Editing a minibinder against an HNS-like regulatory protein

The target is an HNS-like regulatory protein from Pseudomonadota, possibly a single domain of it.

Target sequence: MATYKELKARAEALSAQAEAARQAELQAAIEDVRAKVREYGLTAYDVFGHRKKPGERHRGAVRPKYRDPATGATWTGRGIEPKWIRGRNRDEFLIE

The 81-residue starting binder: SERAQRVADLAHIALVLFLDLVPPTDEDRRRLQRLLSAVKRAVRNGASDEEVERLARELKSAMGDAMRAADRRQERERRNQ

Structure prediction before any mutation:
């Protein structure tokens, strides 16, 4: 017959296994997101939400920031995102 | 609770990505890591979902502050070149 102490030890062991599994799943999720960031070239602003960096000013003439190499279309990085860059890695299209 | 644990796990993922993408000062990095540790401790200690969520919001706010500070440093460096 299992004692209270034995049953408590079994419960603690199962709890430790569940925590280990949760940690492994968390690490896998982190790796997966890191891979997507690399694949799509996401920036901090893409992930954490600000539309415009401090210091990027559009005083005077506005110059394009991104170019679609297939068509030659350009975009300033302001306003509504063009279809050719939507959901894509912006850095792929960045003009030097 | 399960809800609180999910909040803590998401905060962990968010901070790891943040540190990859926004290299803060050592001081800001340590502050952010301390805040994440506080979220994790609150979950371990059985804090309410509301308390865990409050701590997570504090971490999110600190990440925003660190991001703005990093942007100001970058702006200064650009002007000095």
């Amino acid at each position: 017959m299992a004692t209270y102490k034995e049953l408590k030890a079994r419960a603690e062991a199962l709890s430790a296994q569940a925590e280990a599994a949760r940690q492994a799943e968390l690490q896998a999720a982190i790796e997966d997101v890191r891979a997507k960031v690399r694949e799509y070239g996401l920036t901090a602003y893409d992930v954490f939400g600000h539309r415009k960096k401090p210091g990027e000013r559009h005083r005077g003439a506005v110059r394009p920031k991104y170019r679609d190499p297939a068509t030659g279309a350009t975009w300033t990085g302001r306003g509504i995102e063009p279809k050719w860059i939507r959901g894509r890695n912006r850095d792929e299209f960045l003009i030097e | 609770s399960e809800r609180a644990q999910r909040v803590a796990d998401l905060a962990h993922i968010a901070l790891v990505l943040f540190l990859d993408l926004v290299p803060p000062t050592d001081e800001d990095r340590r502050r952010l890591q301390r805040l994440l540790s506080a979220v994790k401790r609150a979950v371990r200690n059985g804090a309410s979902d509301e308390e865990v969520e409050r701590l997570a919001r504090e971490l999110k706010s600190a990440m925003g502050d660190a991001m703005r500070a990093a942007d100001r440093r970058q702006e200064r460096e650009r002007r000095n070149q």

The starting site is a helical surface where the target's nonpolar L26, I30, V33, A44, V47 and F48 lie alongside R22, R34 and Y45. The binder meets it with helices 1 and 3. All structures and binding outcomes here are computed rather than measured. Each round edits the working design, meaning the best binder so far.

Q: How does H12->N/F18->V affect binding?

A: Predicted binding suffers badly. In helix 1, H12 rests on target L26 and F18 on target F48. The variant cannot be placed reliably, and although losing the aromatic pairing is a plausible cause, neither edit is tested alone.

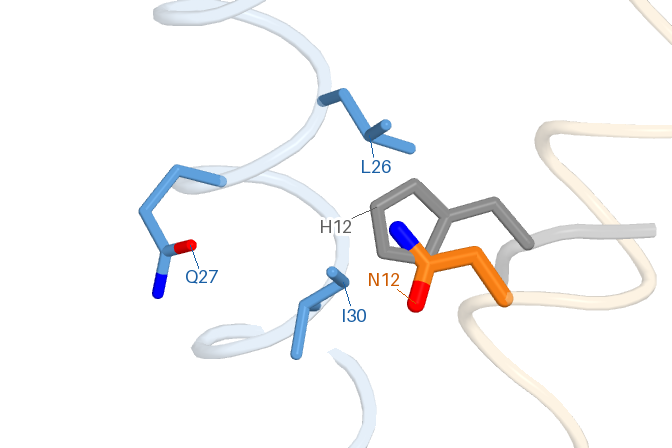
H12->N near target L26, Q27 and I30, with the old side chain gray, the new one orange and target residues blue. These views use one predicted model apiece and draw its polar contacts as dashes; a bond that most other predictions lack is treated as absent in the text.

Q: Does Q5->W/D20->E/V22->F give the target a stronger partner?

A: No, a far weaker one is predicted. Beforehand, Q5 lies against target R22, D20 forms a salt bridge with target R34, and the loop residue V22 grazes target A44. All three side chains grow, which may crowd the interface, but there is no dependable bound structure to confirm it.

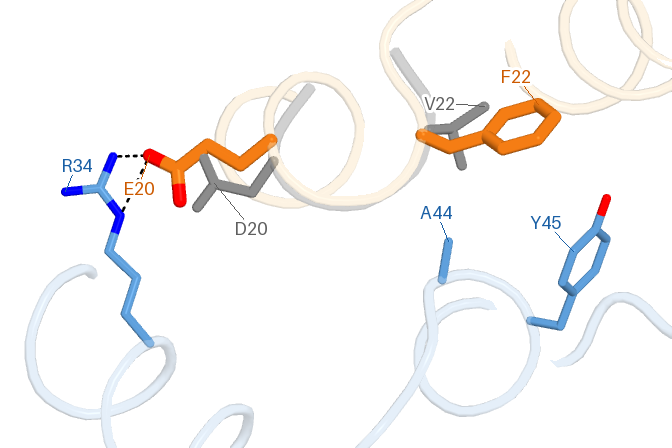
D20->E/V22->F with target R34, A44 and Y45.

Q: Does the H12->W/D71->I variant bind more tightly?

A: No, modelled binding is much weaker, and its placement is uncertain. Tryptophan adds bulk where H12 meets target L26, and isoleucine cannot make the hydrogen bond from D71, in helix 3, to target Y45. Either could be responsible.

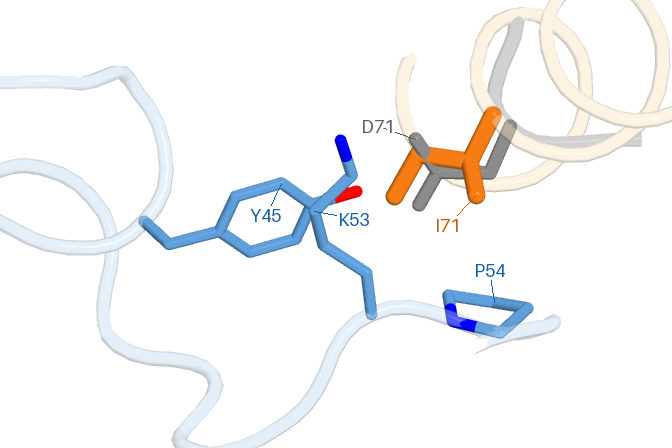
D71->I laid onto the earlier design's pose, with target Y45, K53 and P54.

Q: Is L17->V/R78->F predicted to strengthen or weaken binding?

A: It is predicted to strengthen it, and both edits enter the working design. In helix 1, L17 contacts target V33, whereas V17 meets both V33 and F48, suggesting that the shorter, branched side chain fits this patch better. Binder position 78, in helix 3, has no lasting contact before or after, so its share is unclear.

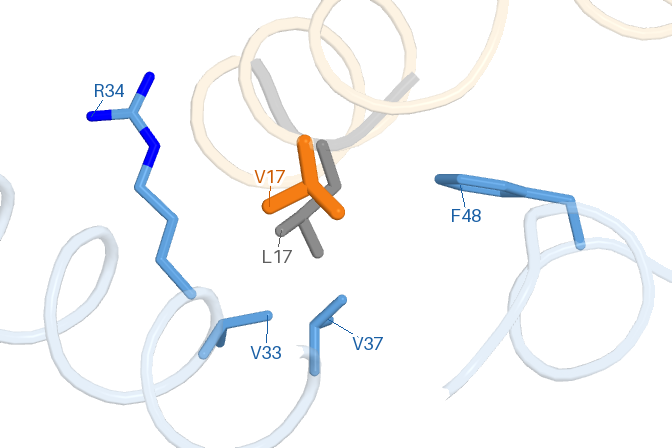
L17->V among target V33, R34, V37 and F48.

Q: What does A14->M/V16->R/M67->V do to binding?

A: Computed binding drops sharply. M14 presses on target F48, which alanine only brushes. R16 keeps valine's contact with target I30 but brings positive charge near target R34. Shortening M67 gives up target A44 and Y45, and binder M63 leaves target F48. Repulsion and lost packing probably outweigh the added contact.

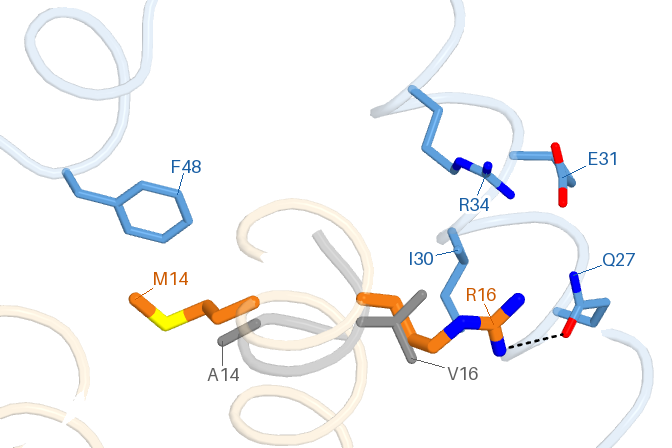
A14->M/V16->R with target I30, R34 and F48.

Q: Would Q5->R/L21->Q/D71->N make a stronger partner?

A: No, the prediction is a much weaker one, with no convincing bound arrangement. Arginine puts a like charge where Q5 meets target R22, glutamine makes L21's contact with target A44 and V47 polar, and asparagine removes the charge from D71, the partner of target Y45. Each might contribute.

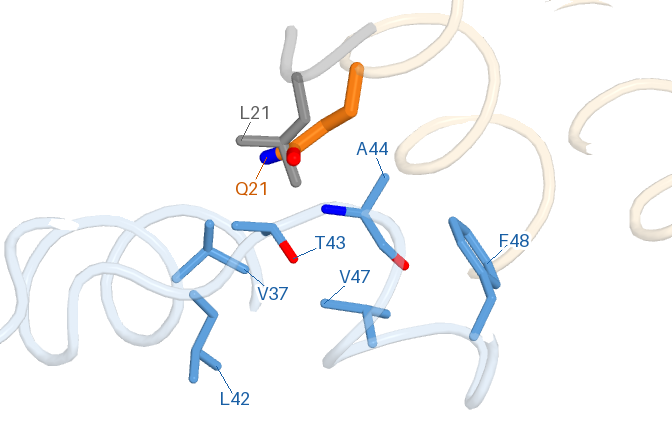
L21->Q beside target V37, A44, V47 and F48.

Q: Is binding tighter with H12->Q/Q74->A?

A: No, predicted binding is essentially unchanged, and the working design stays as it is. Q12 only skims target L26, so histidine's closer contact there seems dispensable. Binder position 74, in helix 3, holds no steady contact as either residue.

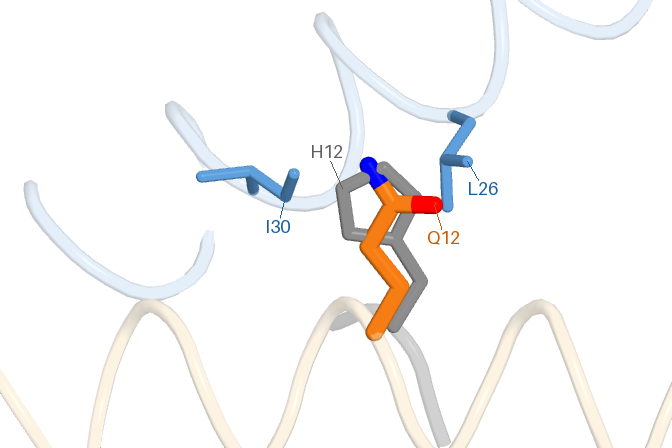
H12->Q near target L26 and I30.

Q: Should H12->Q/R68->E/Q74->A strengthen or weaken binding?

A: It is expected to strengthen it, and all three edits carry forward. Only R68->E separates this round from the previous one, so it makes the difference in this background. In helix 3, R68 has no regular partner, while E68 forms a salt bridge with target R51.

The binder also shifts. Q12 still skims target L26, but A74 now sits against target G79, L21 reaches target V37, and D20 and L21 gain backbone hydrogen bonds with target R86. The charge reversal appears to favor a position that engages the target's loops.

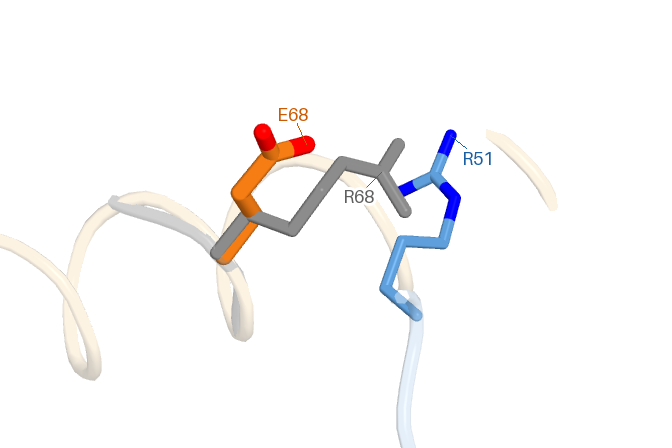
R68->E with target R51, the old binder laid onto the new pose.

Q: What is the effect of A14->L/D20->S/D65->R?

A: Modelled binding suffers greatly. L14 meets target F48 more fully than alanine, but S20 loses the salt bridges to target R34 and K83 and the bond to R86, while R65 loses the bridge to target R51. The binder moves, and further contacts with target G79, I80 and R86 disappear. This basic surface seems to favor acidic partners.

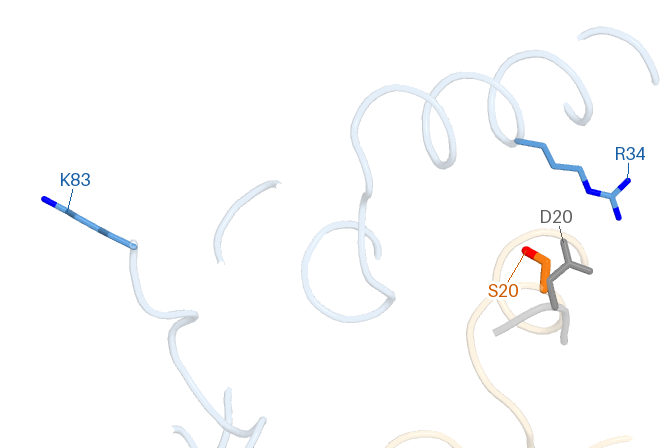
D20->S with target R34 and K83.

Q: Does the target gain a stronger partner from D9->Y/D65->Q/E75->Q?

A: No, a far weaker one is computed. Y9 still touches target L26 but lacks aspartate's salt bridge to R22. The glutamines give up bridges to target R51, R59 and R78. Binder Q12 settles onto target L26, yet Q5, L21 and E68 each lose a contact. Removing acids that face arginines likely explains the decline.

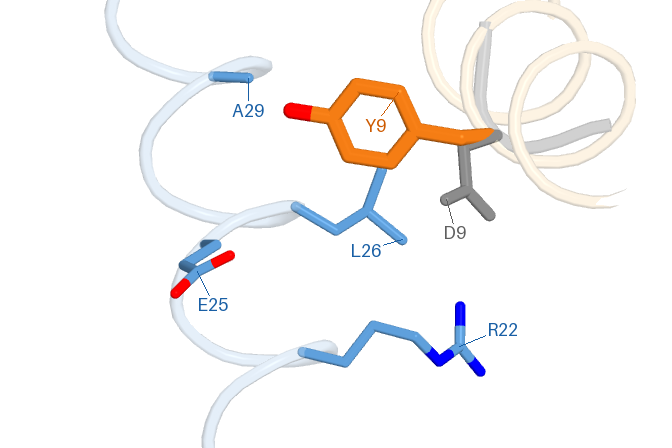
D9->Y with target R22, E25, L26 and A29.

Q: Does A70->G/F78->H/R79->W tighten binding?

A: No, predicted binding is much weaker. In helix 3, A70 rests on target I80 and F78 now lies against target R78, and neither replacement keeps its contact. The links to target G79 and R86 also go. Removing binder R79's like charge near target R78, and gaining a backbone hydrogen bond between S61 and target R51, apparently cannot compensate.

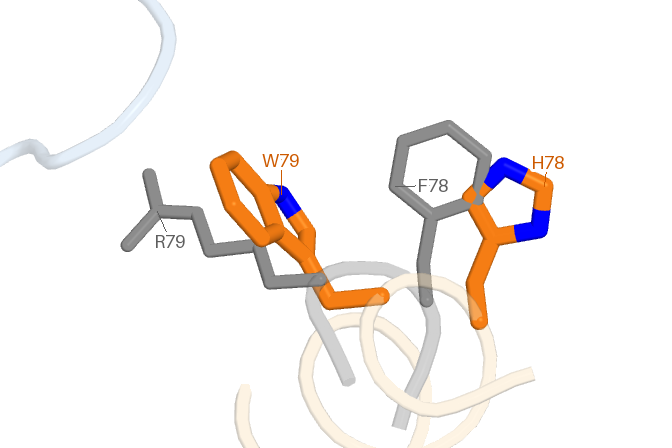
F78->H/R79->W, the old binder laid onto the new pose, with no target residue close enough to draw.

Q: Which way is V7->T/A14->S/S61->G predicted to move binding?

A: Toward stronger predicted binding, so these edits join the working design. In helix 1, position 7 remains without a steady partner, and S14 brushes target F48 as alanine does. In helix 3, G61 gains only a faint touch on target R51. These contacts do not explain the gain.

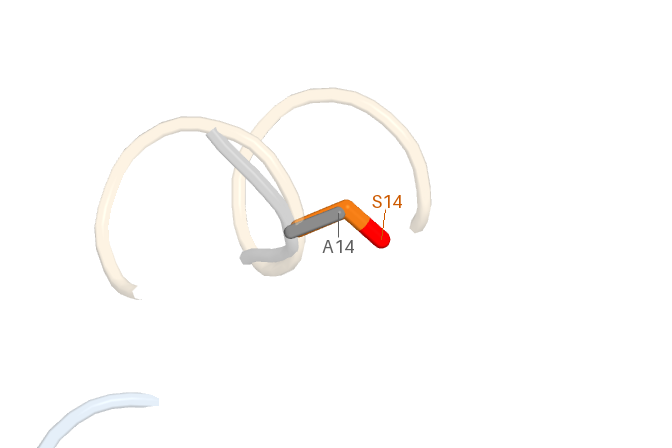
A14->S, with no target residue near enough to show.

Q: How does binding respond to E68->H/A70->Q?

A: It is predicted to suffer severely. H68 trades the salt bridge with target R51 for a glancing contact with Y45, and Q70 loses alanine's fit against target I80. The binder shifts away from target V37 and R86. Lost charge, added bulk or both may be at fault.

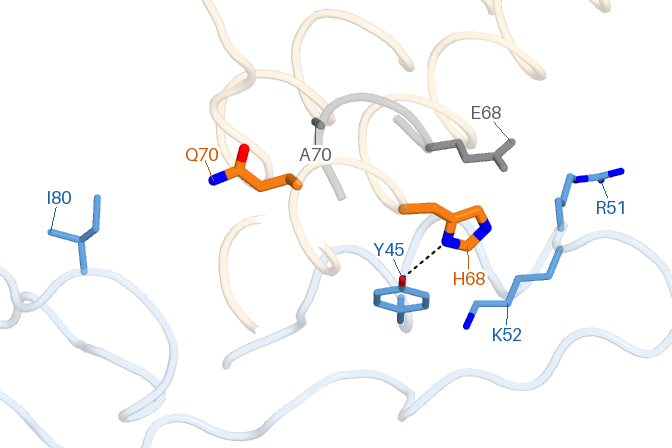
E68->H/A70->Q with target Y45, R51, K52 and I80.

Q: Is the Q5->W/M63->F variant a stronger partner?

A: No, it is modelled as a far weaker one. W5 lies against target R22 as glutamine does, and F63 loses only methionine's light touch on target F48. Such small contact changes leave the large drop unexplained.

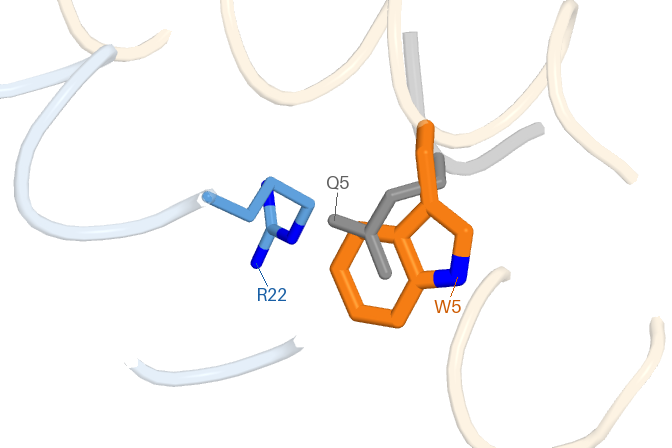
Q5->W beside target R22.

Q: Does G61->A/M67->G/F78->A produce a tighter complex?

A: No, computed binding is far weaker. M67 spans target A44, Y45, F48 and I80, and glycine keeps none of them. A78 loses target R78, while A61 grazes target K52 instead of R51. The binder repositions, breaking the bonds to target R86 and D65's bridge to target R51. Stripping large side chains from helix 3 plausibly removes its support.

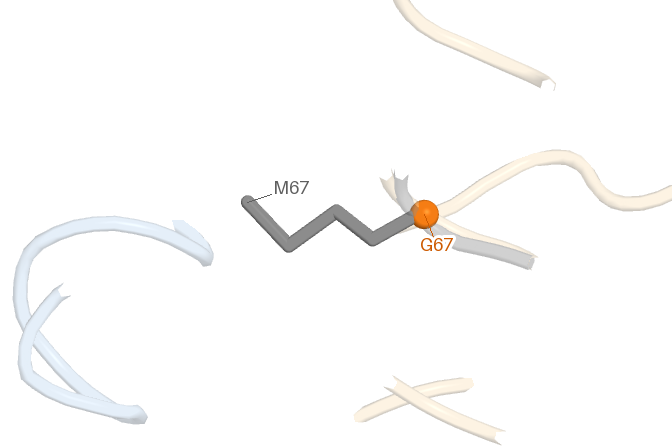
M67->G, the old binder laid onto the new pose, with no target residue within drawing range.

Q: Would F18->L/A74->V/F78->Y strengthen or weaken binding?

A: It is predicted to weaken it greatly. L18 retains the contact with target F48, and binder M63 joins it, but V74 loses target G79 and Y78 loses target R78. The binder shifts, again dropping the bonds to target R86 and D65's bridge. Valine may be too bulky against the loop, though its effect is not isolated.

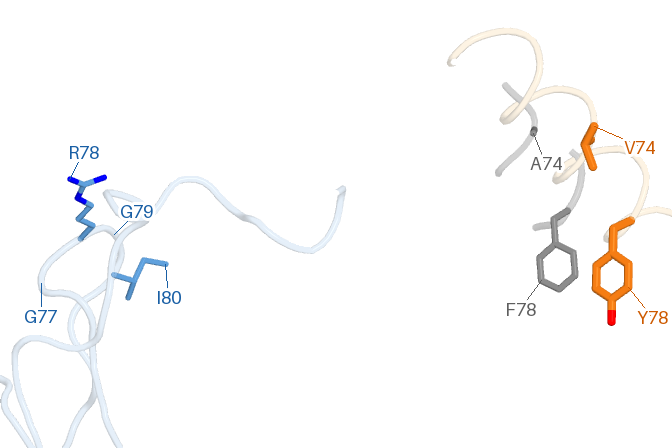
A74->V/F78->Y with target G77, R78, G79 and I80.

The best design overall carries V7->T/H12->Q/A14->S/L17->V/S61->G/R68->E/Q74->A/R78->F. It is predicted to bind far better than the start, with a confidently modelled interface.

Final sequence: SERAQRTADLAQISLVVFLDLVPPTDEDRRRLQRLLSAVKRAVRNGASDEEVERLARELKGAMGDAMEAADRRAEREFRNQ

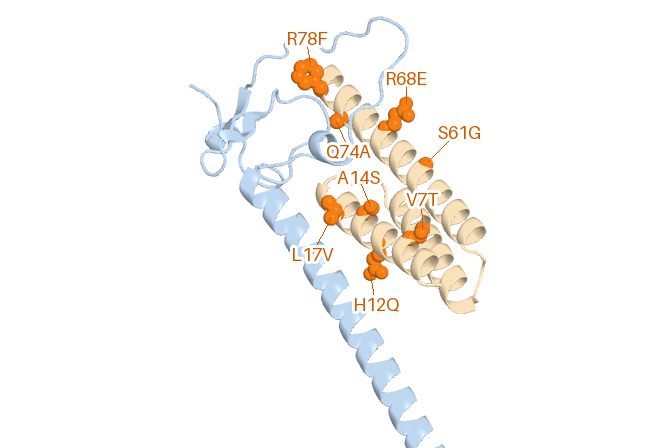
The final complex, with the target pale blue, the binder pale orange and side chains that differ from the start as orange spheres.

The predictions favor a nonpolar face on binder helix 1, where I13, V16, V17, F18 and L21 cover target L26, I30, V33, V37, A44, V47 and F48. On helix 3, they favor the long M67 spanning the target's helix and loop, small A70 and A74 against target I80 and G79, and phenylalanine at 78 against target R78.

Around this core, they favor acids facing the target's arginines: binder D9 with R22, D20 with R34, D65 and E68 with R51, D71 with R59, and E75 with R78. Backbone hydrogen bonds link binder D20 and L21 to target R86. Although the evidence comes from combined edits, the predictions argue against removing these acids, placing positive charge beside target arginines, shortening binder M67, or enlarging binder A70 and A74.